The starting design is a nanobody modelled against a Mov34/MPN/PAD-1 family protein from Alkalibacillus, held mainly by its CDR3 loop with CDR1 alongside.

The target, which may be one domain of the full protein: MDKSRLVLPERIVKDMVKLAKTELPNECCGVLSGTNLQVTTFWPLVNEAQSPLYYKVSLNEYLKVKDEISRKGEQLIATFHSHPKTRAIPSYTDRFNHPDQTILMLILSLKVTPPELKGYYIEDVHSYVPYPIVINSQ

The starting nanobody: EVQLQASGGGLVQAGGSLRLSCAASRSISDFQLFGWYRQAPGKQRELVASIYGTGRTAYPDSVKGRFAISRDNAENTVYLQMNSLKPEDTAVYYCNTRVLLNLSFWGQGTQVTVSS

In silico complex, binder last:
């Protein structure tokens, strides 16, 4: 994953922003799937924590989405969550709960206007690196 | 939801061995990372062993060579073999699994006491 760029369709970025704004003041979350770092599908997930600073997803709902991604012939590429009031920077909790180095982390901040979308490669709880995102017109 | 049940703790003489078990209420093949943690009174909880879905393991220097983590997918159980135990290994031991999206699950602890 170290030389490539994540490709996001503009339609999916718009859907992510819409979800993040709709869920205010709470964080929203979901996952992104596709092939070869080309995102084709956005999978919103319900934040059961109902919190502006924390999110929690049902394990059963996450596993259902994993199964749907597989049945579609796609791969999980990235997680997504929003930061309603803070910058798009992964917290300790975000990094601790991201154990799979093959999956990117996307964070959308609503602290700034227009919203700021950042991608990260999470190496471990102590180390993360910005990961390039290319938004295409799709 | 997943329930994790840690067991196998007890009192053991220094130099002895114990094997801890962490039984999961569902298939462990769905989870990316299991870990054993310990917490002594007045100290922070610390990681002592990790095992990934790939079978890769990792240990801090304090236990490397003495502790071994393993998993048995058929039994939905993760084990911690602890050898050459020292009094400083005395702690409550917890198992944990972490999945993406802030999905983290902890077992209840099991007490390990190593007498000098």
């Amino acid at each position: 994953m170290d030389k490539s760029r994540l490709v996001l369709p503009e339609r999916i970025v718009k859907d992510m922003v819409k979800l993040a704004k709709t869920e205010l003041p709470n964080e929203c979350c979901g996952v992104l799937s596709g092939t070869n770092l080309q995102v084709t599908t956005f999978w919103p997930l319900v934040n059961e924590a109902q919190s502006p600073l924390y999110y929690k997803v049902s394990l059963n709902e996450y596993l259902k989405v994993k199964d749907e991604i597989s049945r579609k012939g796609e791969q999980l590429i990235a997680t997504f969550h929003s930061h309603p009031k803070t910058r798009a920077i992964p917290s300790y909790t975000d990094r601790f709960n991201h154990p799979d180095q093959t999956i990117l982390m996307l964070i959308l901040s609503l602290k700034v206007t227009p919203p700021e979308l950042k991608g990260y490669y999470i190496e471990d709880v102590h180390s993360y690196v910005p990961y390039p995102i290319v938004i295409n017109s799709q | 939801e997943v329930q994790l049940q840690a067991s196998g703790g007890g009192l053991v003489q220094a130099g002895g061995s114990l094997r801890l078990s962490c039984a999961a209420s569902r298939s462990i093949s769905d989870f990316q990372l299991f870990g054993w943690y310990r917490q002594a009174p007045g100290k922070q909880r610390e990681l002592v062993a990790s095992i990934y879905g790939t079978g890769r393991t990792a240990y801090p220097d304090s236990v490397k060579g003495r502790f071994a983590i393993s998993r048995d997918n058929a039994e939905n159980t993760v084990y911690l073999q602890m050898n050459s135990l020292k009094p400083e290994d005395t702690a409550v031991y917890y198992c944990n699994t972490r999945v993406l999206l802030n999905l983290s699950f902890w077992g209840q602890g099991t007490q390990v006491t190593v007498s000098s």

Numbering runs sequentially along each chain, without an antibody scheme. In CDR3, Leu101 lies against the target's Val31, Tyr55, Val57, Tyr62 and Thr79, and Leu100 against its Thr79, His98, Asp100 and Ile103. CDR1 reaches the target's helical Leu59 and Leu63 and its loop residues Pro99 and Asp100.

All structures and binding outcomes here are computed predictions, and none has been measured. Each candidate is built on the best design so far, called the parent, and compared with it.

Does a candidate with p.Val99Pro, p.Asn102Val and p.Phe105Tyr retain less predicted affinity than the parent? Yes, far less. No reliable pose emerges, so the new contacts are unknown. Proline may constrain CDR3 where valine met the target's Tyr62, and valine cannot reproduce a side-chain hydrogen bond like Asn102's to the target's Tyr55 backbone.

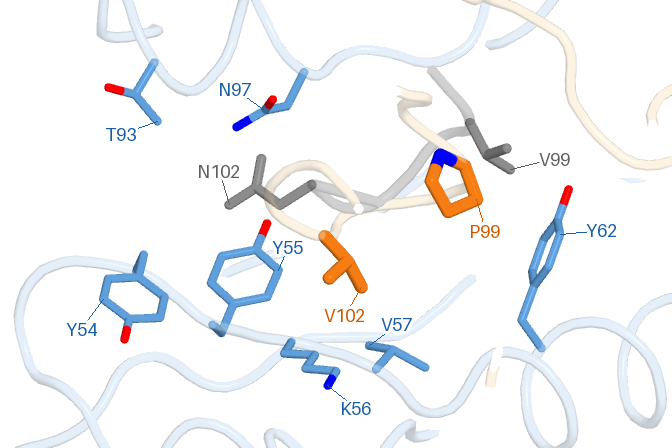
Binder replacements p.Asn102Val and p.Val99Pro near target Tyr55, Tyr62 and Asn97, with old side chains gray, new ones orange and target residues blue. In every panel, a dashed line is a polar contact in that particular model; a bond that most other predictions lack is treated as absent in the text.

Is it correct that p.Leu101Ile with p.Leu103Met outperforms the parent? Incorrect; it is predicted to underperform. Ile101 keeps leucine's partners and adds the target's Leu45, while Met103 still meets the target's Val57, Leu59 and Tyr62. The contacts do not explain the decline.

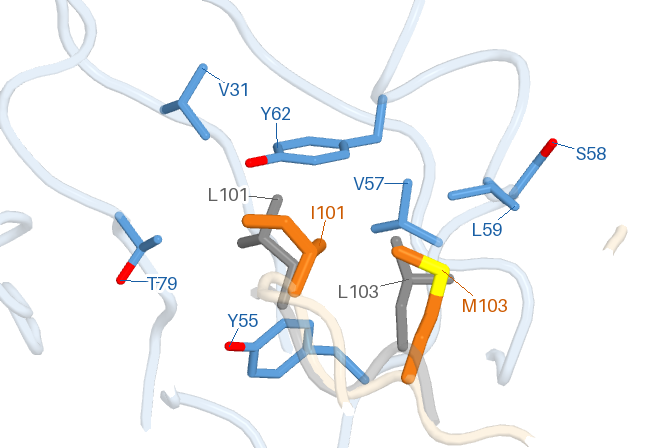
Binder p.Leu101Ile and p.Leu103Met with target Val31, Val57, Leu59 and Tyr62.

Would p.Ile28Leu, p.Gln32Asn and p.Ser104Asn make a stronger or a weaker candidate? Stronger, the model suggests. Where Gln32 only rested against the target's Asp100, the shorter Asn32 hydrogen bonds to it and lies against neighbouring Pro99. Binder positions 28 and 104 make little or no contact, so Asn32 is the likeliest contributor, though it is not tested alone. All three replacements pass into the new parent.

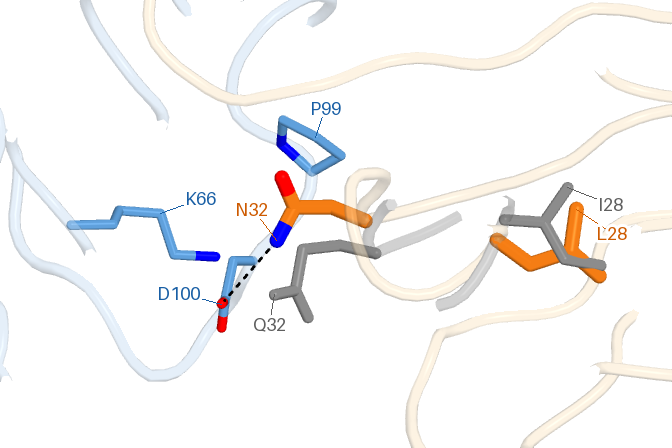
Binder p.Gln32Asn and p.Ile28Leu with target Lys66, Pro99 and Asp100.

Do p.Phe31Tyr and p.Phe105Leu leave less predicted affinity than the parent has? Yes, less. Phe31 only grazed the target's Leu59, and Tyr31 finds no lasting partner. Leu105 still meets Leu59, but the binder's Arg26 and Val99 leave it, so poorer coverage of this hydrophobic residue may be the cost.

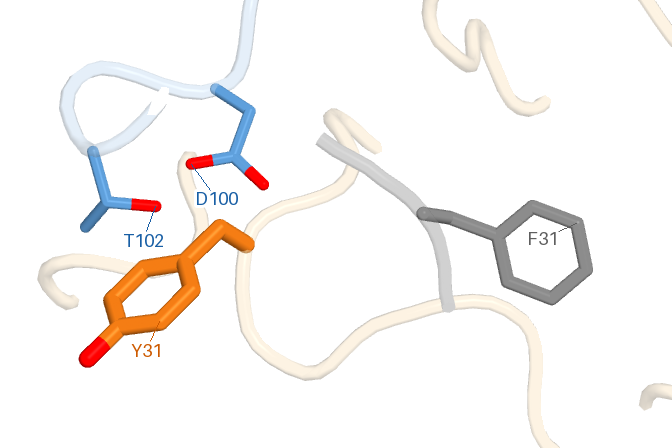
Binder p.Phe31Tyr with target Asp100 and Thr102, the old binder laid onto the new pose.

Is it right to say that p.Arg26Lys with p.Arg98Asn binds better? No; it is predicted to do far worse. Lys26 gives up arginine's contact with the target's Leu59 and hydrogen bond to Asn60. Asn98 still bonds to the target's Phe96 backbone but no longer packs against that residue, suggesting that arginine's length offers something beyond the hydrogen bond.

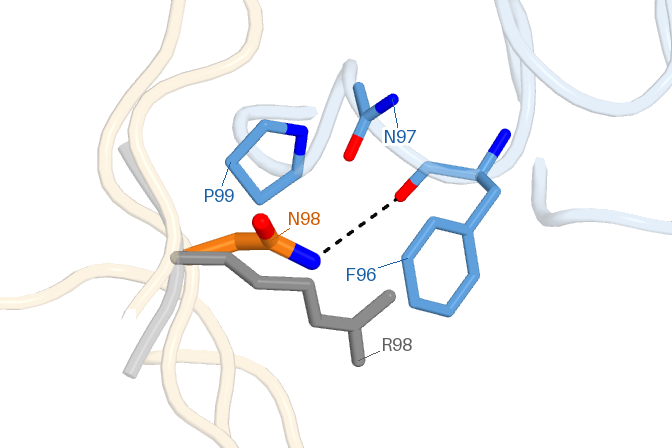
Binder p.Arg98Asn with target Phe96, Asn97 and Pro99.

Is a candidate pairing p.Arg26Lys with p.Leu101Ile stronger or weaker? Weaker, by prediction. Lys26 reaches the target's Leu59 this time, though not Asn60. Ile101 holds the target's Val57 and Tyr62 but loses Val31, Tyr55 and Thr79. Branching close to the backbone may make isoleucine a less dependable fit in this pocket.

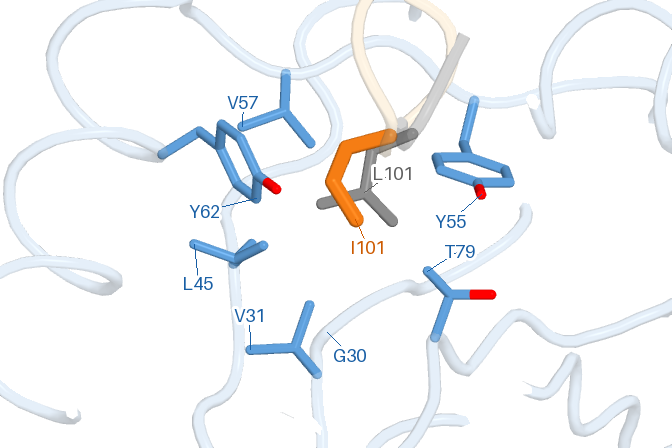
Binder p.Leu101Ile with target Val31, Tyr55, Val57, Tyr62 and Thr79.

Does predicted affinity fall with p.Asn32Asp, p.Leu101Asn and p.Asn102Val? Yes, steeply, and the model cannot place the binder with confidence. Chemistry offers several possible reasons: a negative charge arrives beside the target's Asp100, a polar amide replaces leucine in a largely hydrophobic pocket, and Asn102's hydrogen bonding group is removed.

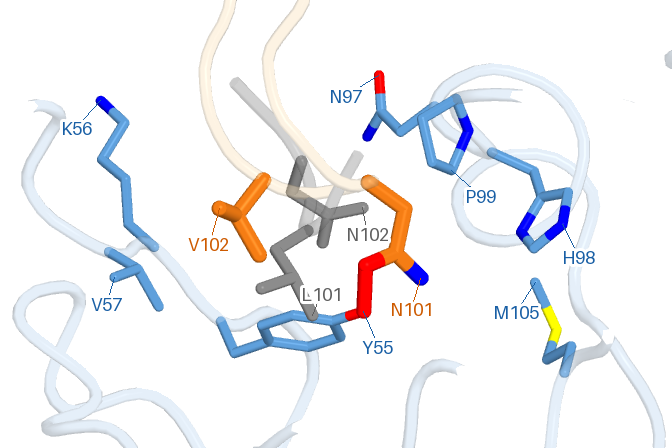
Binder p.Leu101Asn and p.Asn102Val with target Tyr55, Val57 and Asn97.

Is it correct that p.Phe34Trp with p.Val99Ala outperforms the parent? Correct; it is predicted to bind better. Binder position 34 has no steady contact before or after, and Ala99 keeps the target's Tyr62 while releasing Leu59. The binder's Asn32 gains a hydrogen bond to Tyr62 and its Leu103 packs there too, so the benefit may come indirectly, from the loops settling differently. Both replacements are kept.

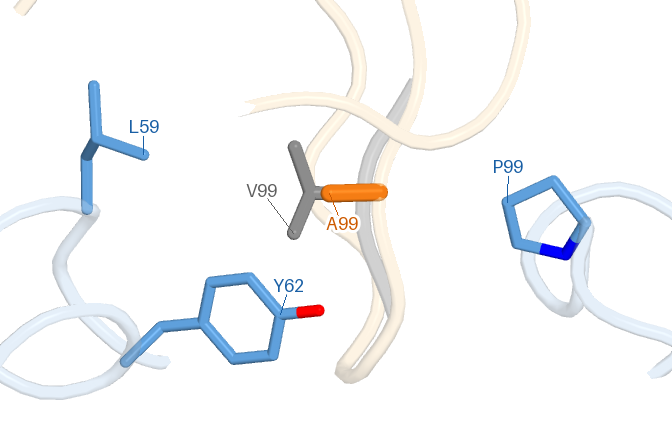
Binder p.Val99Ala with target Leu59, Tyr62 and Pro99.

Would p.Leu100Phe and p.Leu101Phe give a stronger or a weaker candidate? Stronger, the prediction says. Phe100 keeps leucine's partners and adds the target's Pro99. Phe101 extends to the target's Cys29 and Leu45 and makes a backbone-to-backbone hydrogen bond with Val57. The larger rings plausibly fill these sites more completely, though their shares cannot be separated. The backbone of the binder's Ser29 and Asp30 also bonds to the target's Lys66. This candidate becomes the parent.

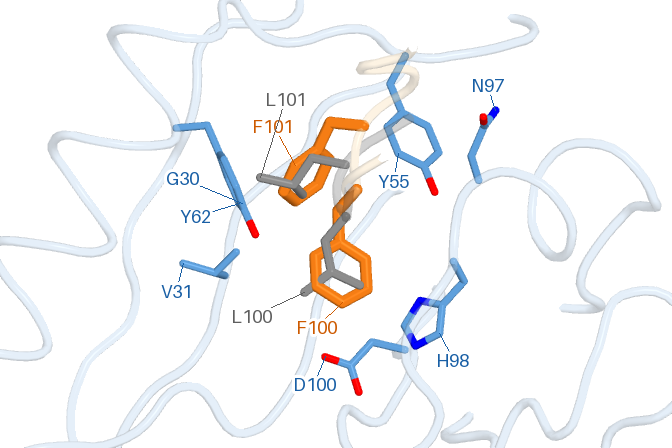
Binder p.Leu101Phe and p.Leu100Phe with target Val31, Tyr55, Tyr62, His98 and Asp100.

Does a candidate carrying p.Arg56Ser, p.Phe101Leu and p.Asn102Tyr retain less predicted affinity? Yes, much less. In CDR2, Ser56 loses arginine's hydrogen bond to the target's Gln101, and in CDR3, Leu101 withdraws from the target's Cys29, Leu45 and Thr79. Tyr102 spreads well beyond asparagine's contact with the target's Lys56 and bonds to Asp94, but this apparently cannot make up for the losses.

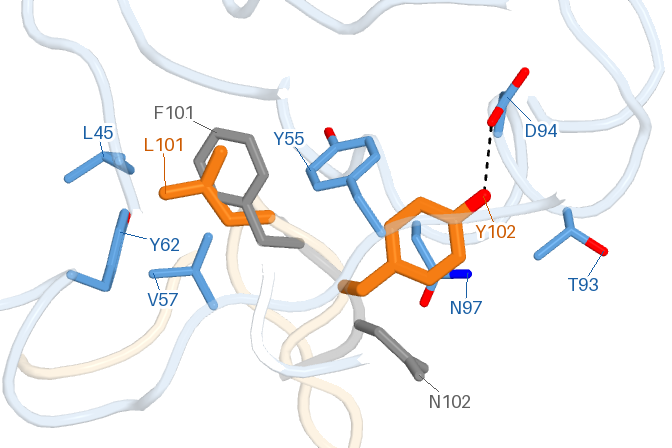
Binder p.Phe101Leu and p.Asn102Tyr with target Leu45, Tyr55, Val57 and Asp94.

Is it right that p.Phe31Tyr with p.Leu103Ser improves on the parent? No; predicted binding is far poorer. Tyr31 still meets the target's Leu59, but Ser103 only brushes the area where leucine covered Leu59 and Tyr62. A small polar side chain probably leaves this hydrophobic face poorly covered, and the binder's Asn32 and Ala99 lose Tyr62 as well.

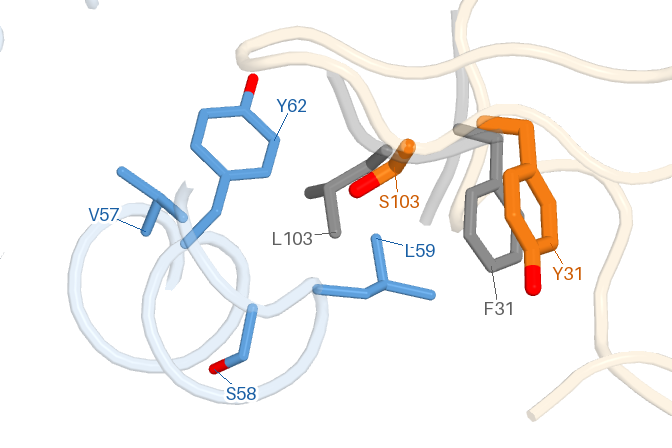
Binder p.Leu103Ser and p.Phe31Tyr with target Val57, Leu59 and Tyr62.

Would p.Leu33Tyr with p.Phe100Arg be stronger or weaker? Much weaker, according to the model. Tyr33 rests on the target's Pro99 as leucine did. Arg100 forms a salt bridge with the target's Asp100 and a hydrogen bond to Tyr62, but loses the ring's contacts with His98 and Pro99 and brings positive charge close to Lys66.

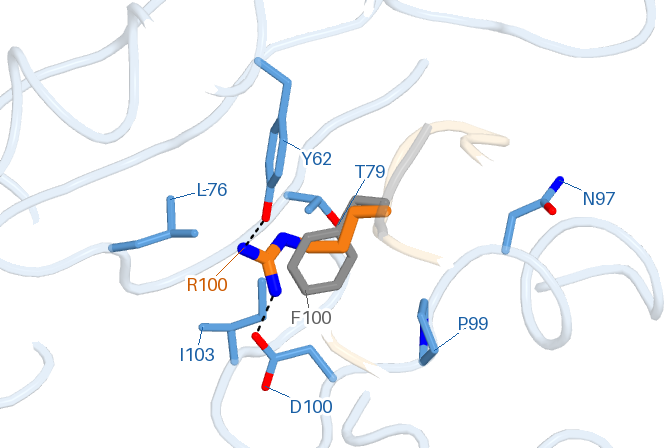
Binder p.Phe100Arg with target Tyr62, Pro99, Asp100 and Ile103.

Does p.Phe100Arg leave less predicted affinity when paired with p.Thr54Ser instead? Yes, far less again. Binder position 54 hardly reaches the target with either side chain, while Arg100 repeats its salt bridge, lost packing and approach to the target's Lys66. Arginine is the likely common cause: pairing with one charge seems not to repay crowding another and giving up the ring.

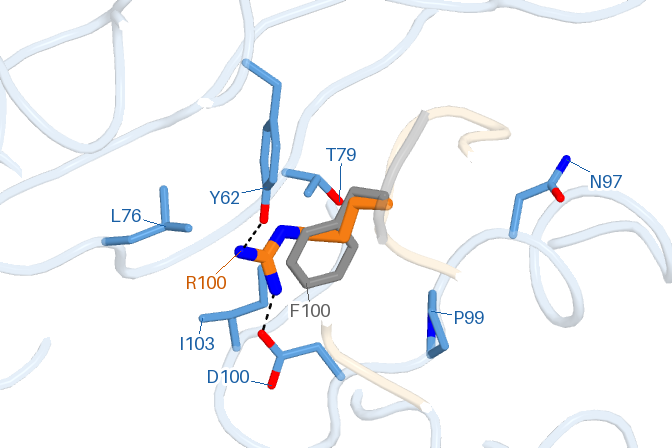
Binder p.Phe100Arg with target Tyr62, Thr79, Asp100 and Ile103.

Is it correct that p.Phe101Ile with p.Asn102Gln outperforms the parent? Incorrect; it is expected to fall far short. Ile101 loses the target's Cys29, Tyr62 and Thr79, along with the backbone bond to Val57, while Gln102 trades the target's Lys56 for Tyr55 and Asn97. This fits a pocket better served by a broad ring.

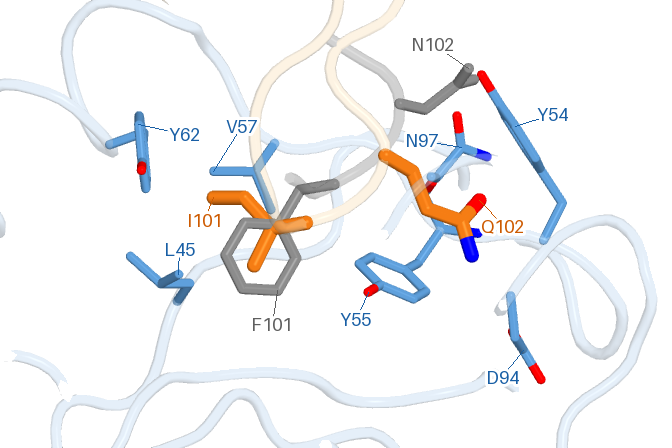
Binder p.Phe101Ile and p.Asn102Gln with target Leu45, Tyr55, Val57, Tyr62 and Asn97.

Do p.Ser29Met and p.Arg56Pro make a stronger or a weaker candidate? Weaker, as modelled. Met29 lacks the backbone bond that serine made to the target's Lys66, and Pro56 cannot hydrogen bond to the target's Gln101 as arginine did. The binder's Phe31 also moves off the target's Leu59 toward Lys66, Leu76 and Asp100, suggesting a rearranged CDR1.

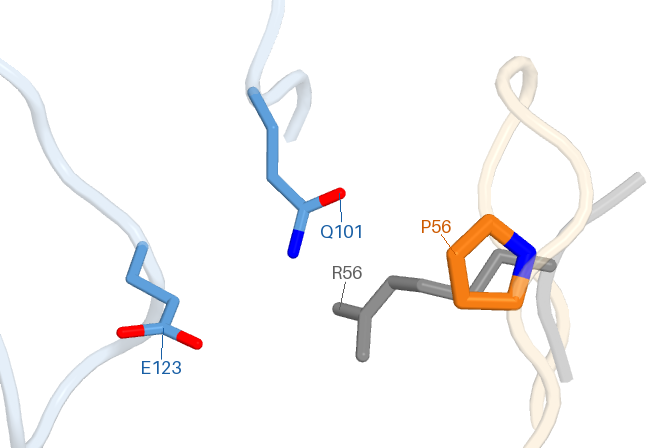
Binder p.Arg56Pro with target Gln101 and Glu123.

Is there less predicted affinity with p.Phe31Tyr, p.Tyr52Phe and p.Leu103Tyr? Yes, a great deal less. Tyr31 leaves the target's Leu59, and Phe52 loosens its contact with the target's Pro99. Tyr103 hydrogen bonds to the target backbone from Val57 to Leu59 but abandons Tyr62, and CDR1 loses its bonds to the target's Tyr62 and Lys66. The new bonds seem a poor exchange.

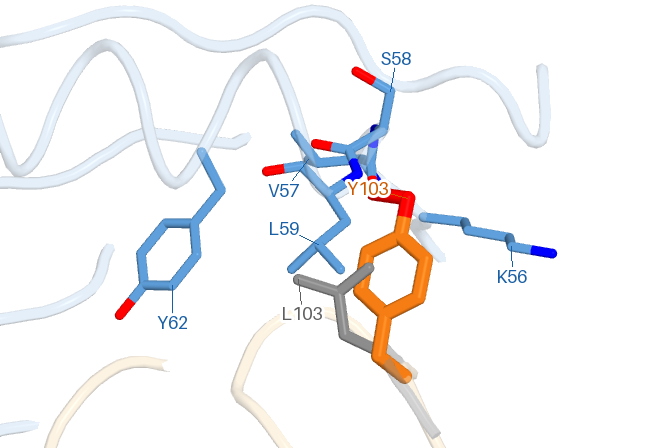
Binder p.Leu103Tyr with target Val57, Ser58, Leu59 and Tyr62.

Is it right to say that p.Asn32Met, p.Arg56Ser and p.Phe100His together beat the parent? No; they are predicted to do much worse. Met32 stays in contact but cannot make asparagine's hydrogen bonds to the target's Tyr62 and Asp100, and Ser56 again loses the target's Gln101. His100 bonds to the target's His98 but no longer reaches Ile103, perhaps being too small and polar for the site.

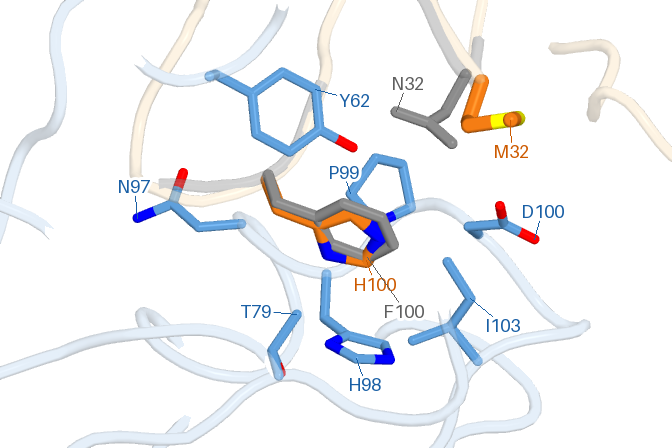
Binder p.Phe100His and p.Asn32Met with target Tyr62, His98, Asp100 and Ile103.

The best design overall carries p.Ile28Leu, p.Gln32Asn, p.Phe34Trp, p.Val99Ala, p.Leu100Phe, p.Leu101Phe and p.Ser104Asn. It is predicted to bind far better than the start, with a confidently modelled interface.

Its sequence: EVQLQASGGGLVQAGGSLRLSCAASRSLSDFNLWGWYRQAPGKQRELVASIYGTGRTAYPDSVKGRFAISRDNAENTVYLQMNSLKPEDTAVYYCNTRAFFNLNFWGQGTQVTVSS

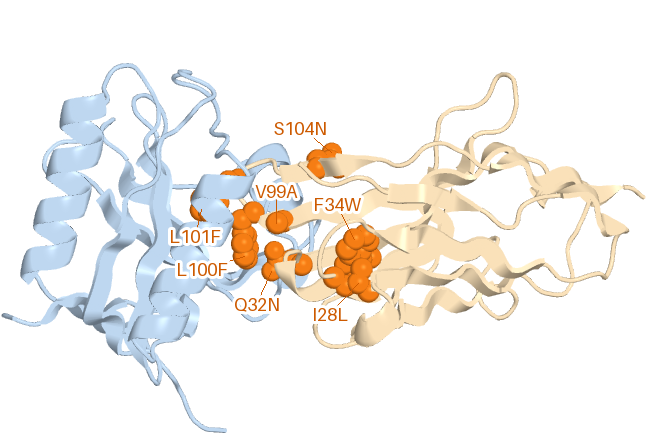
The whole final complex, with the target pale blue, the binder pale orange and side chains that differ from the start as orange spheres.

For this target, the predictions favor two aromatic rings at the heart of CDR3. The binder's Phe101 fills the pocket lined by the target's Cys29, Val31, Leu45, Tyr55, Val57, Tyr62 and Thr79, while Phe100 spans the target's Tyr62, Thr79, His98 to Asp100, and Ile103. Beside them, the favored design has a small Ala99 and uses hydrophobic Phe31, Leu103 and Phe105 to cover the target's Leu59. Polar groups sit where they have partners: the binder's Asn32 with the target's Tyr62 and Asp100, Arg56 with Gln101, Arg98 with the Phe96 backbone, and the CDR1 backbone with Lys66.

The predictions disfavor arginine or histidine at binder position 100, smaller or polar side chains at 101, tyrosine at 31, and replacing Leu103 or Asn102, although each was tried only alongside other replacements. New hydrogen bonds or a salt bridge do not rescue candidates that give up close hydrophobic packing around the target's Tyr62 and its neighbouring pockets.